The target was thiamine diphosphokinase from the Terrabacteria group.

Target sequence: MKIIIVANSPKKSFKEMYHLNPSDYFIGLDGGAMELLERRIKPDIAIGDFDSTNFLQEIEKNAIETKIFPAKKNETDLELAFMYLKNIQGATNLNIEVYDALSGRLDHELVAIRLLAKYNEYKVKLIDKENTIELLKEKKVGVVNKNAKYFSIFPIGEATISIRNAAYELNNVTINENDTYTVSNAPLKNDIEPTIYVHSGMVYLFTIK

Starting binder sequence: MDLVDFIRDEEESGLTEEEADELIEFIFNGDYNEEPDRVMAQIARVMSEYQGDEEGREELRRLLRRMLELKRRR

Here is the predicted structure of the unmutated complex.
């Protein structure tokens, strides 16, 4: 079972990209709930402030559960979804895909990326047409699709990594947040997918399609 | 569960403690070439999707045994 979260950023990609799996669990964030309904998917839960009466009435009618929060709050809707999941399932090892969180306000994009580290007990991918962003924790091996155009690594604090089967390879190298040379790597044209091994620390993996 | 946890869990991997130590050393510190790299990419792909299901477990076991075989041929 995957958890599918549809956020409310302006560049909508969910309806075009997502291939329906009836066993998936669906969360709609604010207007993202309407993206689900426009694909005829009933949200299992809708979360947001829903300041439009037309949208709220439609959402409440068609979502299994609706959680309404004040507009003036400390948490983004995405973090509220992560908090919700933590409370109901004792959630370790949840497999989460987040659509429509990577456009519009750059500060919201940065928060979405940082939530991957804050909730690193989850396995989260932030997804749009061009990008996939995920966290690789210590002793994790990441893999990059062989058809990716680029991939980039950004450490949290300090991380020691190896990169194999890529245009630029590293062997047991420590990088920190001041290092900028681990961007725009690429798969080789030999059908062997790049792999990233995290010896210590944590990194964000950006994959560009 | 990450790859190291899987390898060290005898019930999951079917590997003895000695085999697990040997395999972890090879994967993470070994100097290997095209075929072990190909198998390692397959391991990473299957591990990234693993949900504790029997099909995924059997595939991981097969690939890990393959890595041990490749290590031992060197």
């Amino acid at each position: 079972m995957k958890i599918i979260i549809v956020a409310n950023s302006p560049k909508k990609s969910f309806k075009e990209m997502y291939h329906l799996n009836p066993s998936d669990y669906f969360i709609g964030l604010d207007g993202g709930a309407m993206e689900l309904l426009e694909r005829r998917i009933k949200p299992d839960i809708a979360i947001g402030d829903f300041d439009s009466t037309n949208f709220l009435q439609e959402i409440e009618k068609n979502a299994i559960e609706t959680k309404i929060f004040p507009a003036k709050k400390n948490e983004t809707d995405l973090e509220l979804a992560f908090m919700y999941l933590k409370n109901i399932q004792g959630a370790t090892n949840l497999n989460i895909e987040v659509y429509d969180a990577l456009s519009g306000r750059l500060d919201h994009e940065l928060v979405a990326i940082r939530l991957l580290a804050k909730y690193n007990e989850y396995k989260v991918k932030l997804i749009d047409k061009e990008n996939t962003i995920e966290l690789l924790k210590e002793k994790k091996v990441g893999v990059v699709n062989k058809n990716a155009k680029y991939f980039s690594i950004f450490p949290i604090g300090e991380a020691t990594i190896s990169i194999r089967n890529a245009a630029y390879e590293l062997n047991n190298v420590t990088i920190n947040e001041n290092d900028t040379y681990t961007v725009s790597n690429a798969p080789l044209k030999n059908d062997i997918e790049p792999t990233i091994y995290v010896h210590s620390g944590m990194v964000y993996l950006f994959t560009i399609k | 569960m990450d790859l190291v946890d899987f390898i060290r869990d005898e019930e999951e991997s079917g590997l003895t403690e000695e085999e697990a130590d040997e395999l972890i050393e090879f994967i993470f510190n070994g100097d290997y070439n095209e075929e072990p790299d190909r198998v390692m990419a397959q391991i990473a792909r299957v591990m990234s999707e693993y949900q504790g299901d029997e099909e995924g477990r059997e595939e991981l076991r097969r690939l890990l045994r393959r890595m041990l075989e490749l290590k031992r041929r060197r």

All structures and outcomes below came from computational prediction, and none was confirmed by experiment.

The A41L variant was predicted to be a weaker binder than the starting design. Ala41, in the binder's third helix, had only grazed the target's Val143, Glu193 and Thr195. With leucine there, the model could not place the binder reliably, perhaps because this side chain's shape was hard to accommodate. The starting design was retained.

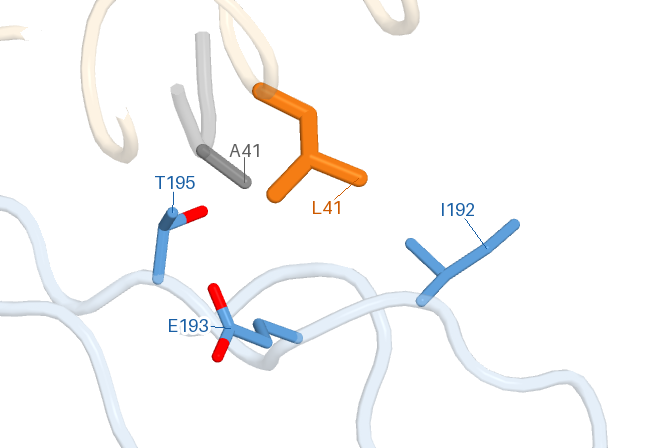
A41L is shown with the old side chain in gray, the new one in orange, and the target's Ile192, Glu193 and Thr195 in blue. Dashes in these pictures mark polar contacts in a single prediction; the discussion ignores those that don't recur across predictions.

In silico, R38F with A44S lowered affinity sharply. In the binder's third helix, Arg38 had rested against the target's Ile192, and Ala44 against its Val141 and Val143. A hydroxyl facing two valines may have been unfavorable, as may a rigid ring replacing a flexible chain, but no dependable complex emerged to tell these apart.

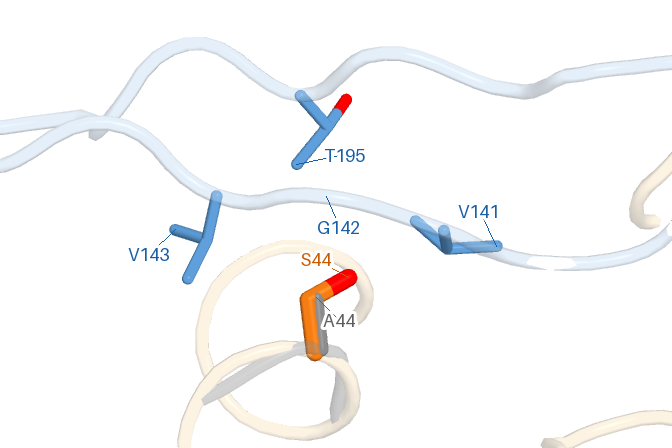
A44S is shown near target Val141, Val143 and Thr195, with the variant laid onto the earlier design's pose.

Once the binder acquired F28Y, G30Q and R45M, the modelled complex was much less stable. Phe28, in the second helix, had lain against the target's Val141 and Tyr197, and the backbone of loop residue Gly30 had hydrogen-bonded to target Arg164. The binder's Arg45 had covered target Val143 and formed a salt bridge with Glu193, which methionine cannot do. The variant's placement was uncertain, and no single substitution could be blamed.

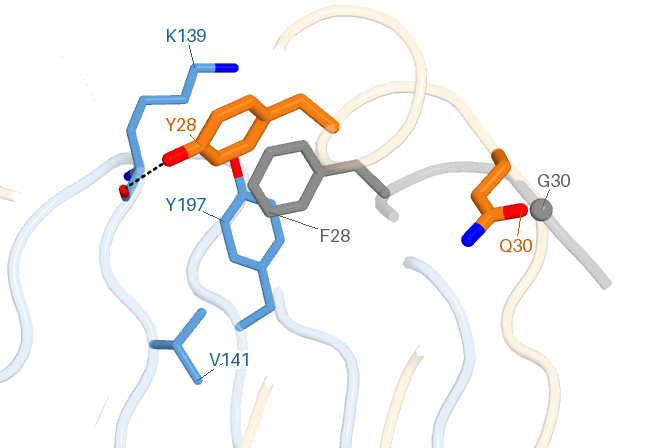
F28Y and G30Q are shown with target Lys139, Val141 and Tyr197.

When the binder underwent E34H, A44P and Q51E, its complex was predicted to form less readily. Binder Glu34 had leaned on the target's Ile192, while loop residue Gln51 had merely brushed its Asn95. Proline in place of Ala44 removed a backbone hydrogen-bond donor within the third helix and may have distorted it, although the model gave no reliable arrangement to inspect.

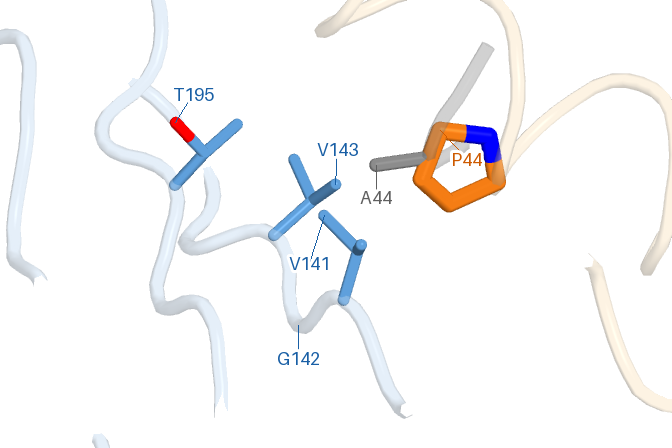
A44P is shown with target Val141, Gly142, Val143 and Thr195.

A41L with R45Q seemed to diminish predicted affinity, and again left the binder's position unresolved. Glutamine lacked the charge with which Arg45 had paired with the target's Glu193. Since A41L had been unfavorable by itself, the cost of losing that charge remained unclear.

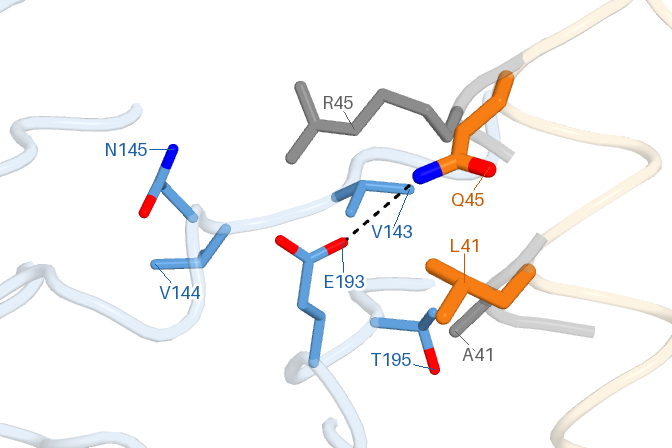
R45Q and A41L are shown with target Val143, Asn145, Glu193 and Thr195.

With M47Y in place, the target was engaged about as well in the model as by the starting design. Methionine and tyrosine at this third-helix position both made only glancing contact with target Lys123, so the ring added little. Elsewhere, the binder's Gly30, Asp37 and Ala44 lost contacts with target Arg164, Asn165 and Val141, respectively, at no evident cost. The substitution was not kept.

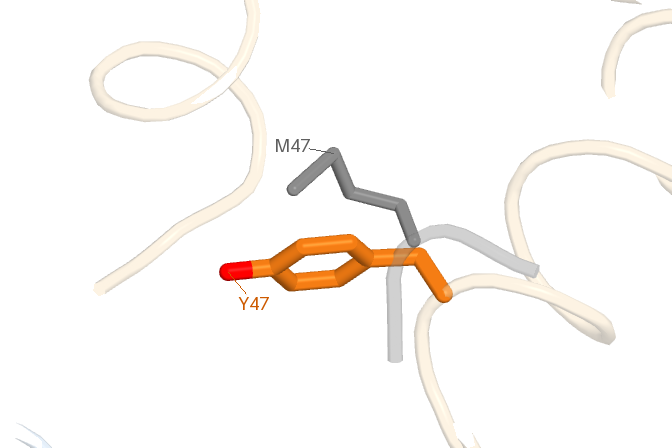
M47Y is shown, with no target residue close enough to be drawn.

Versus the starting design, the A41I variant was predicted to be about an equally good binder. Isoleucine settled against the target's Val143, Glu193 and Thr195, which alanine had hardly reached, but the fuller contact brought no clear gain, and alanine stayed. As leucine is the same size, its poorer result probably reflected where the side chain branches.

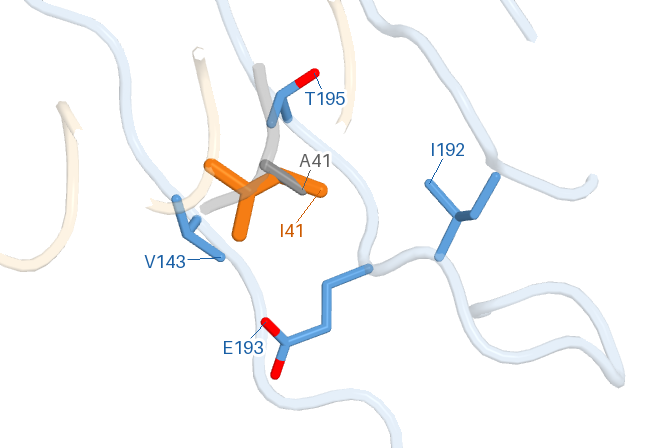
A41I is shown with target Val143, Ile192, Glu193 and Thr195.

In silico, Y32F raised affinity for the target substantially. Both rings at this binder loop position lay against the target's Arg164, and they differed only by a hydroxyl. That group may have been costly to strip of water or awkward to fit. The binder's Ser48 gained a backbone hydrogen bond with target Asn95, while Gly30 lost its bond with Arg164, an exchange that did not obviously explain so large an effect. This variant became the best design so far.

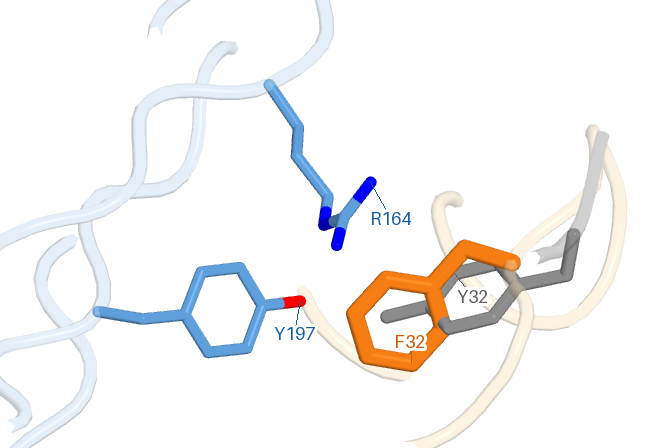
Y32F is shown with target Arg164 and Tyr197.

Adding E34P and M40P to that design made the predicted complex far less stable. The binder's Glu34 had contacted the target's Ile192, and Met40 had offered a nonpolar surface to its Val141. The prolines may have both removed these contacts and disturbed the third helix, though no trustworthy structure of the complex resulted.

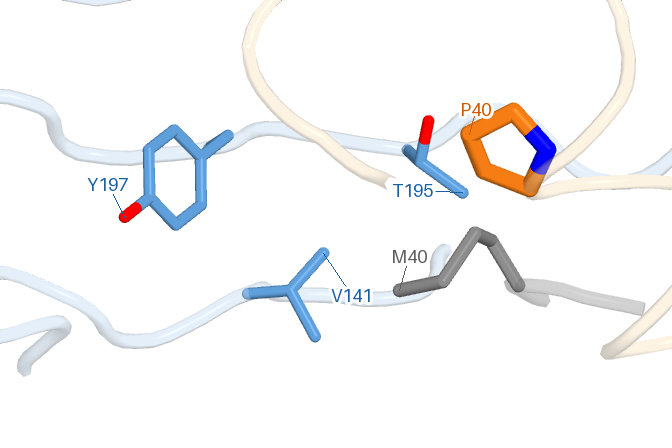
M40P is shown with target Val141, Thr195 and Tyr197.

With V4W, R38G and A44V, the complex was expected to form much less readily. Val4, in the binder's first helix, had sat against the target's Lys139. Tryptophan there and valine at position 44 added bulk where smaller residues already made contact, while glycine removed the side chain that had met target Ile192. Any of these could explain why the model found no convincing fit.

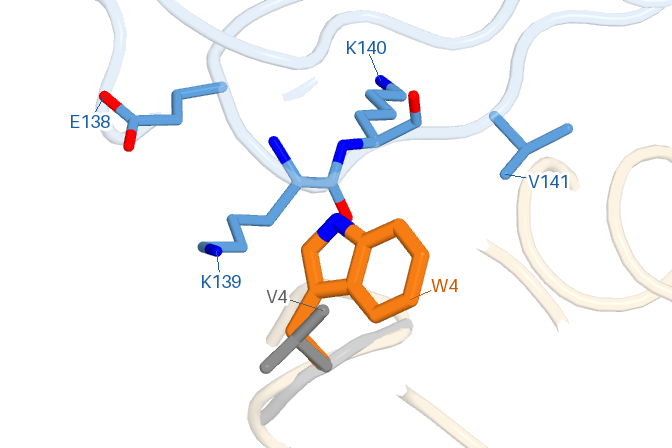
V4W is shown near target Lys139, Lys140 and Val141, with the variant laid onto the earlier design's pose.

D37G, A44V and Y50W together seemed to diminish computed affinity greatly. In the binder, third-helix Asp37 had touched the target's Asn165, and loop residue Tyr50 had made a backbone hydrogen bond with its Lys123. The new binding mode was unresolved. Glycine may have loosened the helix, or valine may have crowded the target's Val141 and Val143.

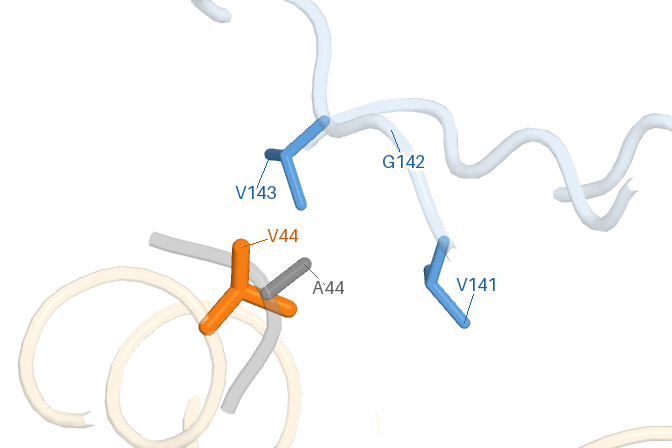
A44V is shown with target Val141, Gly142 and Val143.

With M1L and R45A in place, predicted engagement of the target was far worse than for the best design so far. The binder's Met1 had made a backbone hydrogen bond with target Asn93, whereas leucine found no lasting partner. Ala45 lost the Val143 contact and the Glu193 salt bridge, only skimming the latter residue. The binder shifted, and its Glu34, Asp37 and Arg38 let go of target Ile192 and Asn165. Arg45 may have anchored the third helix, although it was never changed alone.

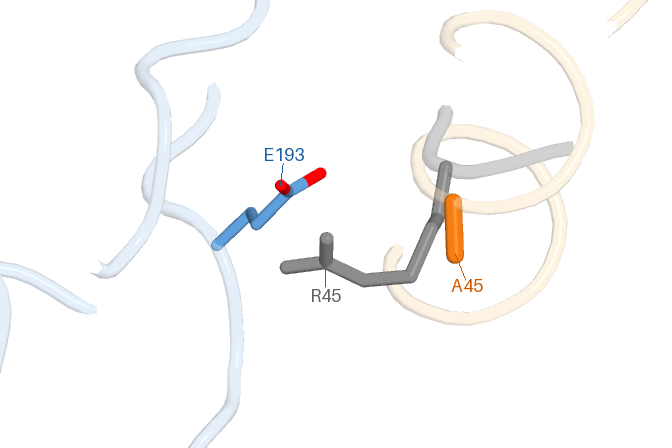
R45A is shown near target Glu193, with the old binder laid onto the new pose.

Versus the best design so far, the variant carrying G30P, S48D and Y50F was predicted to be the stronger binder. Where Gly30 had only brushed the target's Arg164, proline formed a backbone hydrogen bond with it and nestled against both Arg164 and Tyr197, perhaps also stiffening the loop. Asp48, in the third helix, traded serine's backbone bond with target Asn95 for one with Lys123 and formed a salt bridge with Lys125, despite the like charge of Glu134 nearby. Phe50 lost tyrosine's backbone bond with Lys123.

Elsewhere, the binder's Asp37, Met47 and Gln51 gained interactions with target Asn165, Lys123 and Met1, respectively, while Phe32 stopped lying against Arg164. All three substitutions were carried forward, their separate contributions unknown.

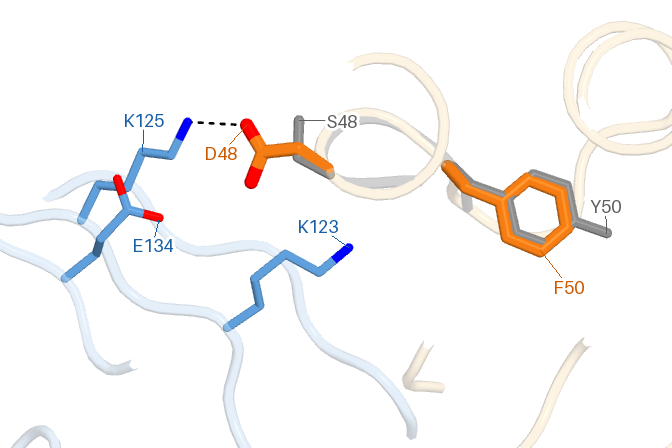
S48D and Y50F are shown with target Lys123, Lys125 and Glu134.

In silico, I27M, P30A and F32Y lowered affinity markedly. The binder's second-helix Ile27, along with Pro30 and Phe32, had all pressed on the target's Tyr197, and none of their replacements did. Met27 grazed target Arg164, Ala30 kept only the backbone bond to it, and Tyr32 lay against it but lost its own backbone bond. The binder also lost Phe28's contact with target Lys139 and Asp37's salt bridge with Arg164. Breaking up the nonpolar cluster around Tyr197 was a plausible cause.

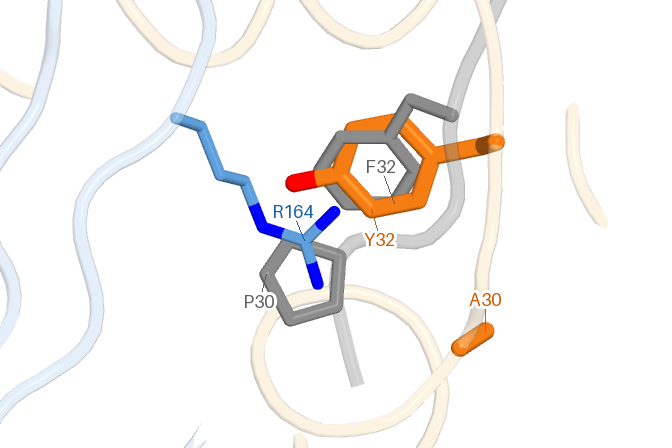
P30A and F32Y are shown near target Arg164, with the old binder laid onto the new pose.

Once the binder acquired D2Q and F28H, the computed complex was much less stable. Asp2, near the binder's N-terminus, had rested on target Lys139, whereas glutamine only skimmed Lys140. His28 kept phenylalanine's contact with Lys139 but lost Val141 and Tyr197, suggesting that a smaller, polar ring suited this patch poorly. The binder's Pro30, Phe32 and Asp37 also lost interactions, and gains at Met40, Ala41 and Asp48 did not compensate.

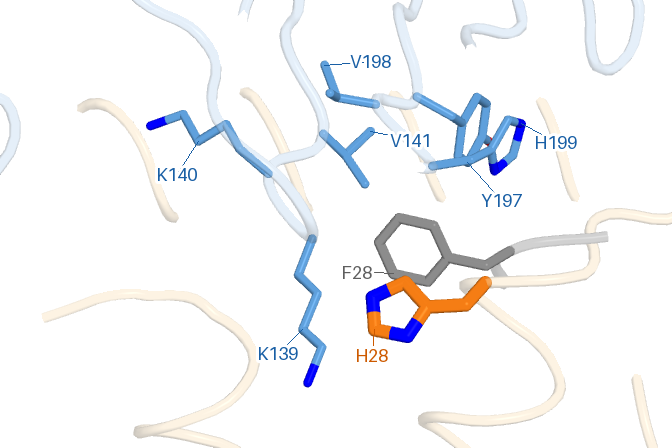
F28H is shown with target Lys139, Lys140, Val141 and Tyr197.

When the binder underwent F32Y, A41L and E49G, its complex was predicted to form far less readily. Tyr32 and Leu41 had each been disfavored in single comparisons and probably contributed here, although the variant could not be positioned with confidence. Binder Glu49 had no persistent target contact, but glycine may have weakened the third helix.

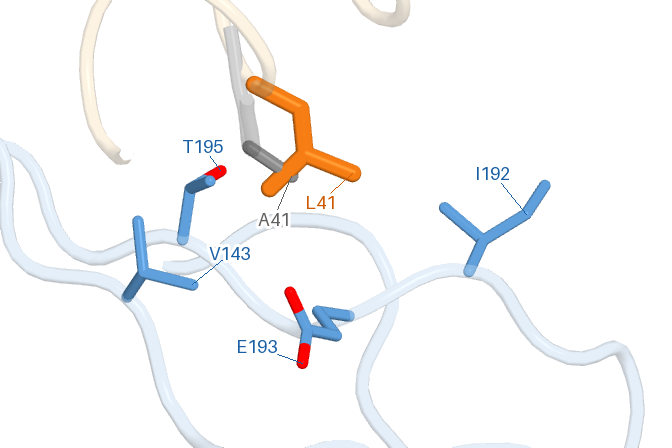
A41L is shown with target Val143, Ile192, Glu193 and Thr195.

P36E with D37N seemed to enhance predicted affinity. Neither residue at position 36, early in the binder's third helix, made steady contact with the target. Asn37 stayed against target Asn165 but gave up aspartate's hydrogen bond to it and the salt bridge with Arg164. The binder's Phe28, Met40 and Ala41 gained contacts with target Lys140, Tyr197 and Glu193, respectively, while Pro30, Ala44 and Met47 lost some. The contacts did not clearly explain the improvement, which may have come from a subtle reseating of the helix. Both substitutions were kept.

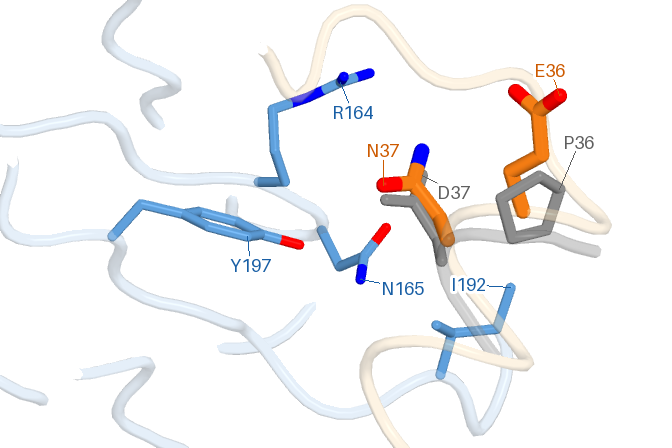
D37N and P36E are shown with target Arg164, Asn165, Ile192 and Tyr197.

With F28Q and M40G in place, the modelled binder engaged the target far worse than the best design so far. Phe28 had spanned the target's Lys139, Lys140 and Val141, whereas glutamine met only Tyr197. Met40 had covered target Val141 and Tyr197, whereas glycine just brushed Thr195. The binder's Phe32 also left Tyr197. The loss of nonpolar cover over these strands probably drove the decline.

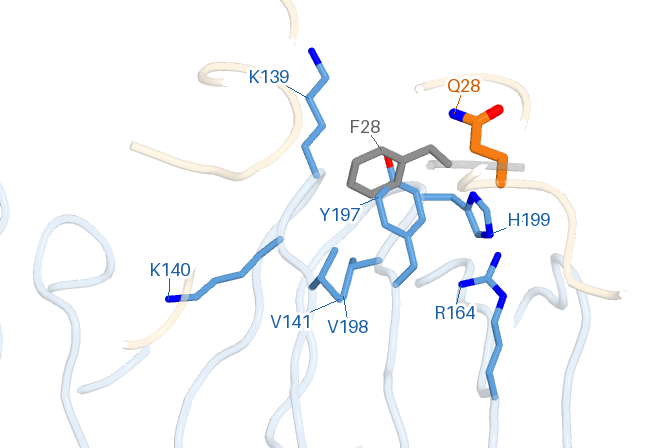
F28Q is shown with target Lys139, Lys140, Val141 and Tyr197.

The best design overall carried G30P, Y32F, P36E, D37N, S48D and Y50F. It was predicted to bind far better than the starting design, with a confidently modelled interface.

Final binder sequence: MDLVDFIRDEEESGLTEEEADELIEFIFNPDFNEEENRVMAQIARVMDEFQGDEEGREELRRLLRRMLELKRRR

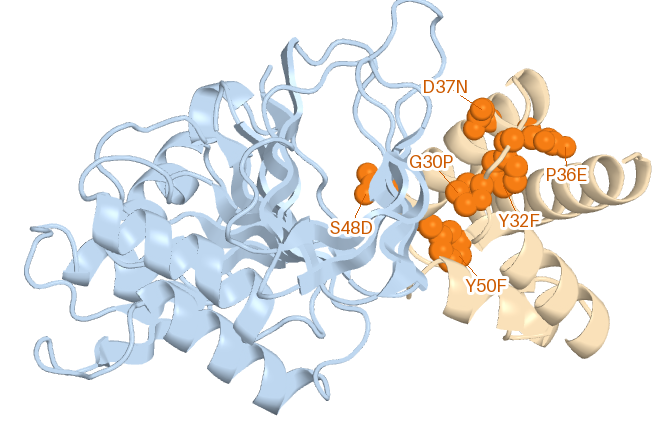
The final complex is shown with the target in pale blue, the binder in pale orange, and side chains that differ from the start as orange spheres.

The predictions favored nonpolar cover for the target's Val141, Val143 and Tyr197, supplied by the binder's Ile27, Phe28, Pro30, Phe32, Met40 and Ala44, with the backbone at positions 30 and 32 hydrogen-bonded to target Arg164. Phenylalanine over tyrosine at position 32 was the clearest single preference. Complementary charges accompanied this patch: binder Arg45 paired with target Glu193, Asp48 with Lys123 and Lys125, and Asp2 with Lys140. The binder's Val4, Asn37 and Arg38 added contacts with target Lys139, Asn165 and Ile192, respectively.

Extra bulk brought no predicted gain at binder positions 41 and 47, and position 41 accepted alanine or isoleucine but not leucine. Variants fared worse when they made position 28 more polar, removed Arg45, replaced Ala44, or put proline or glycine into the third helix, although those changes were only ever tested alongside others.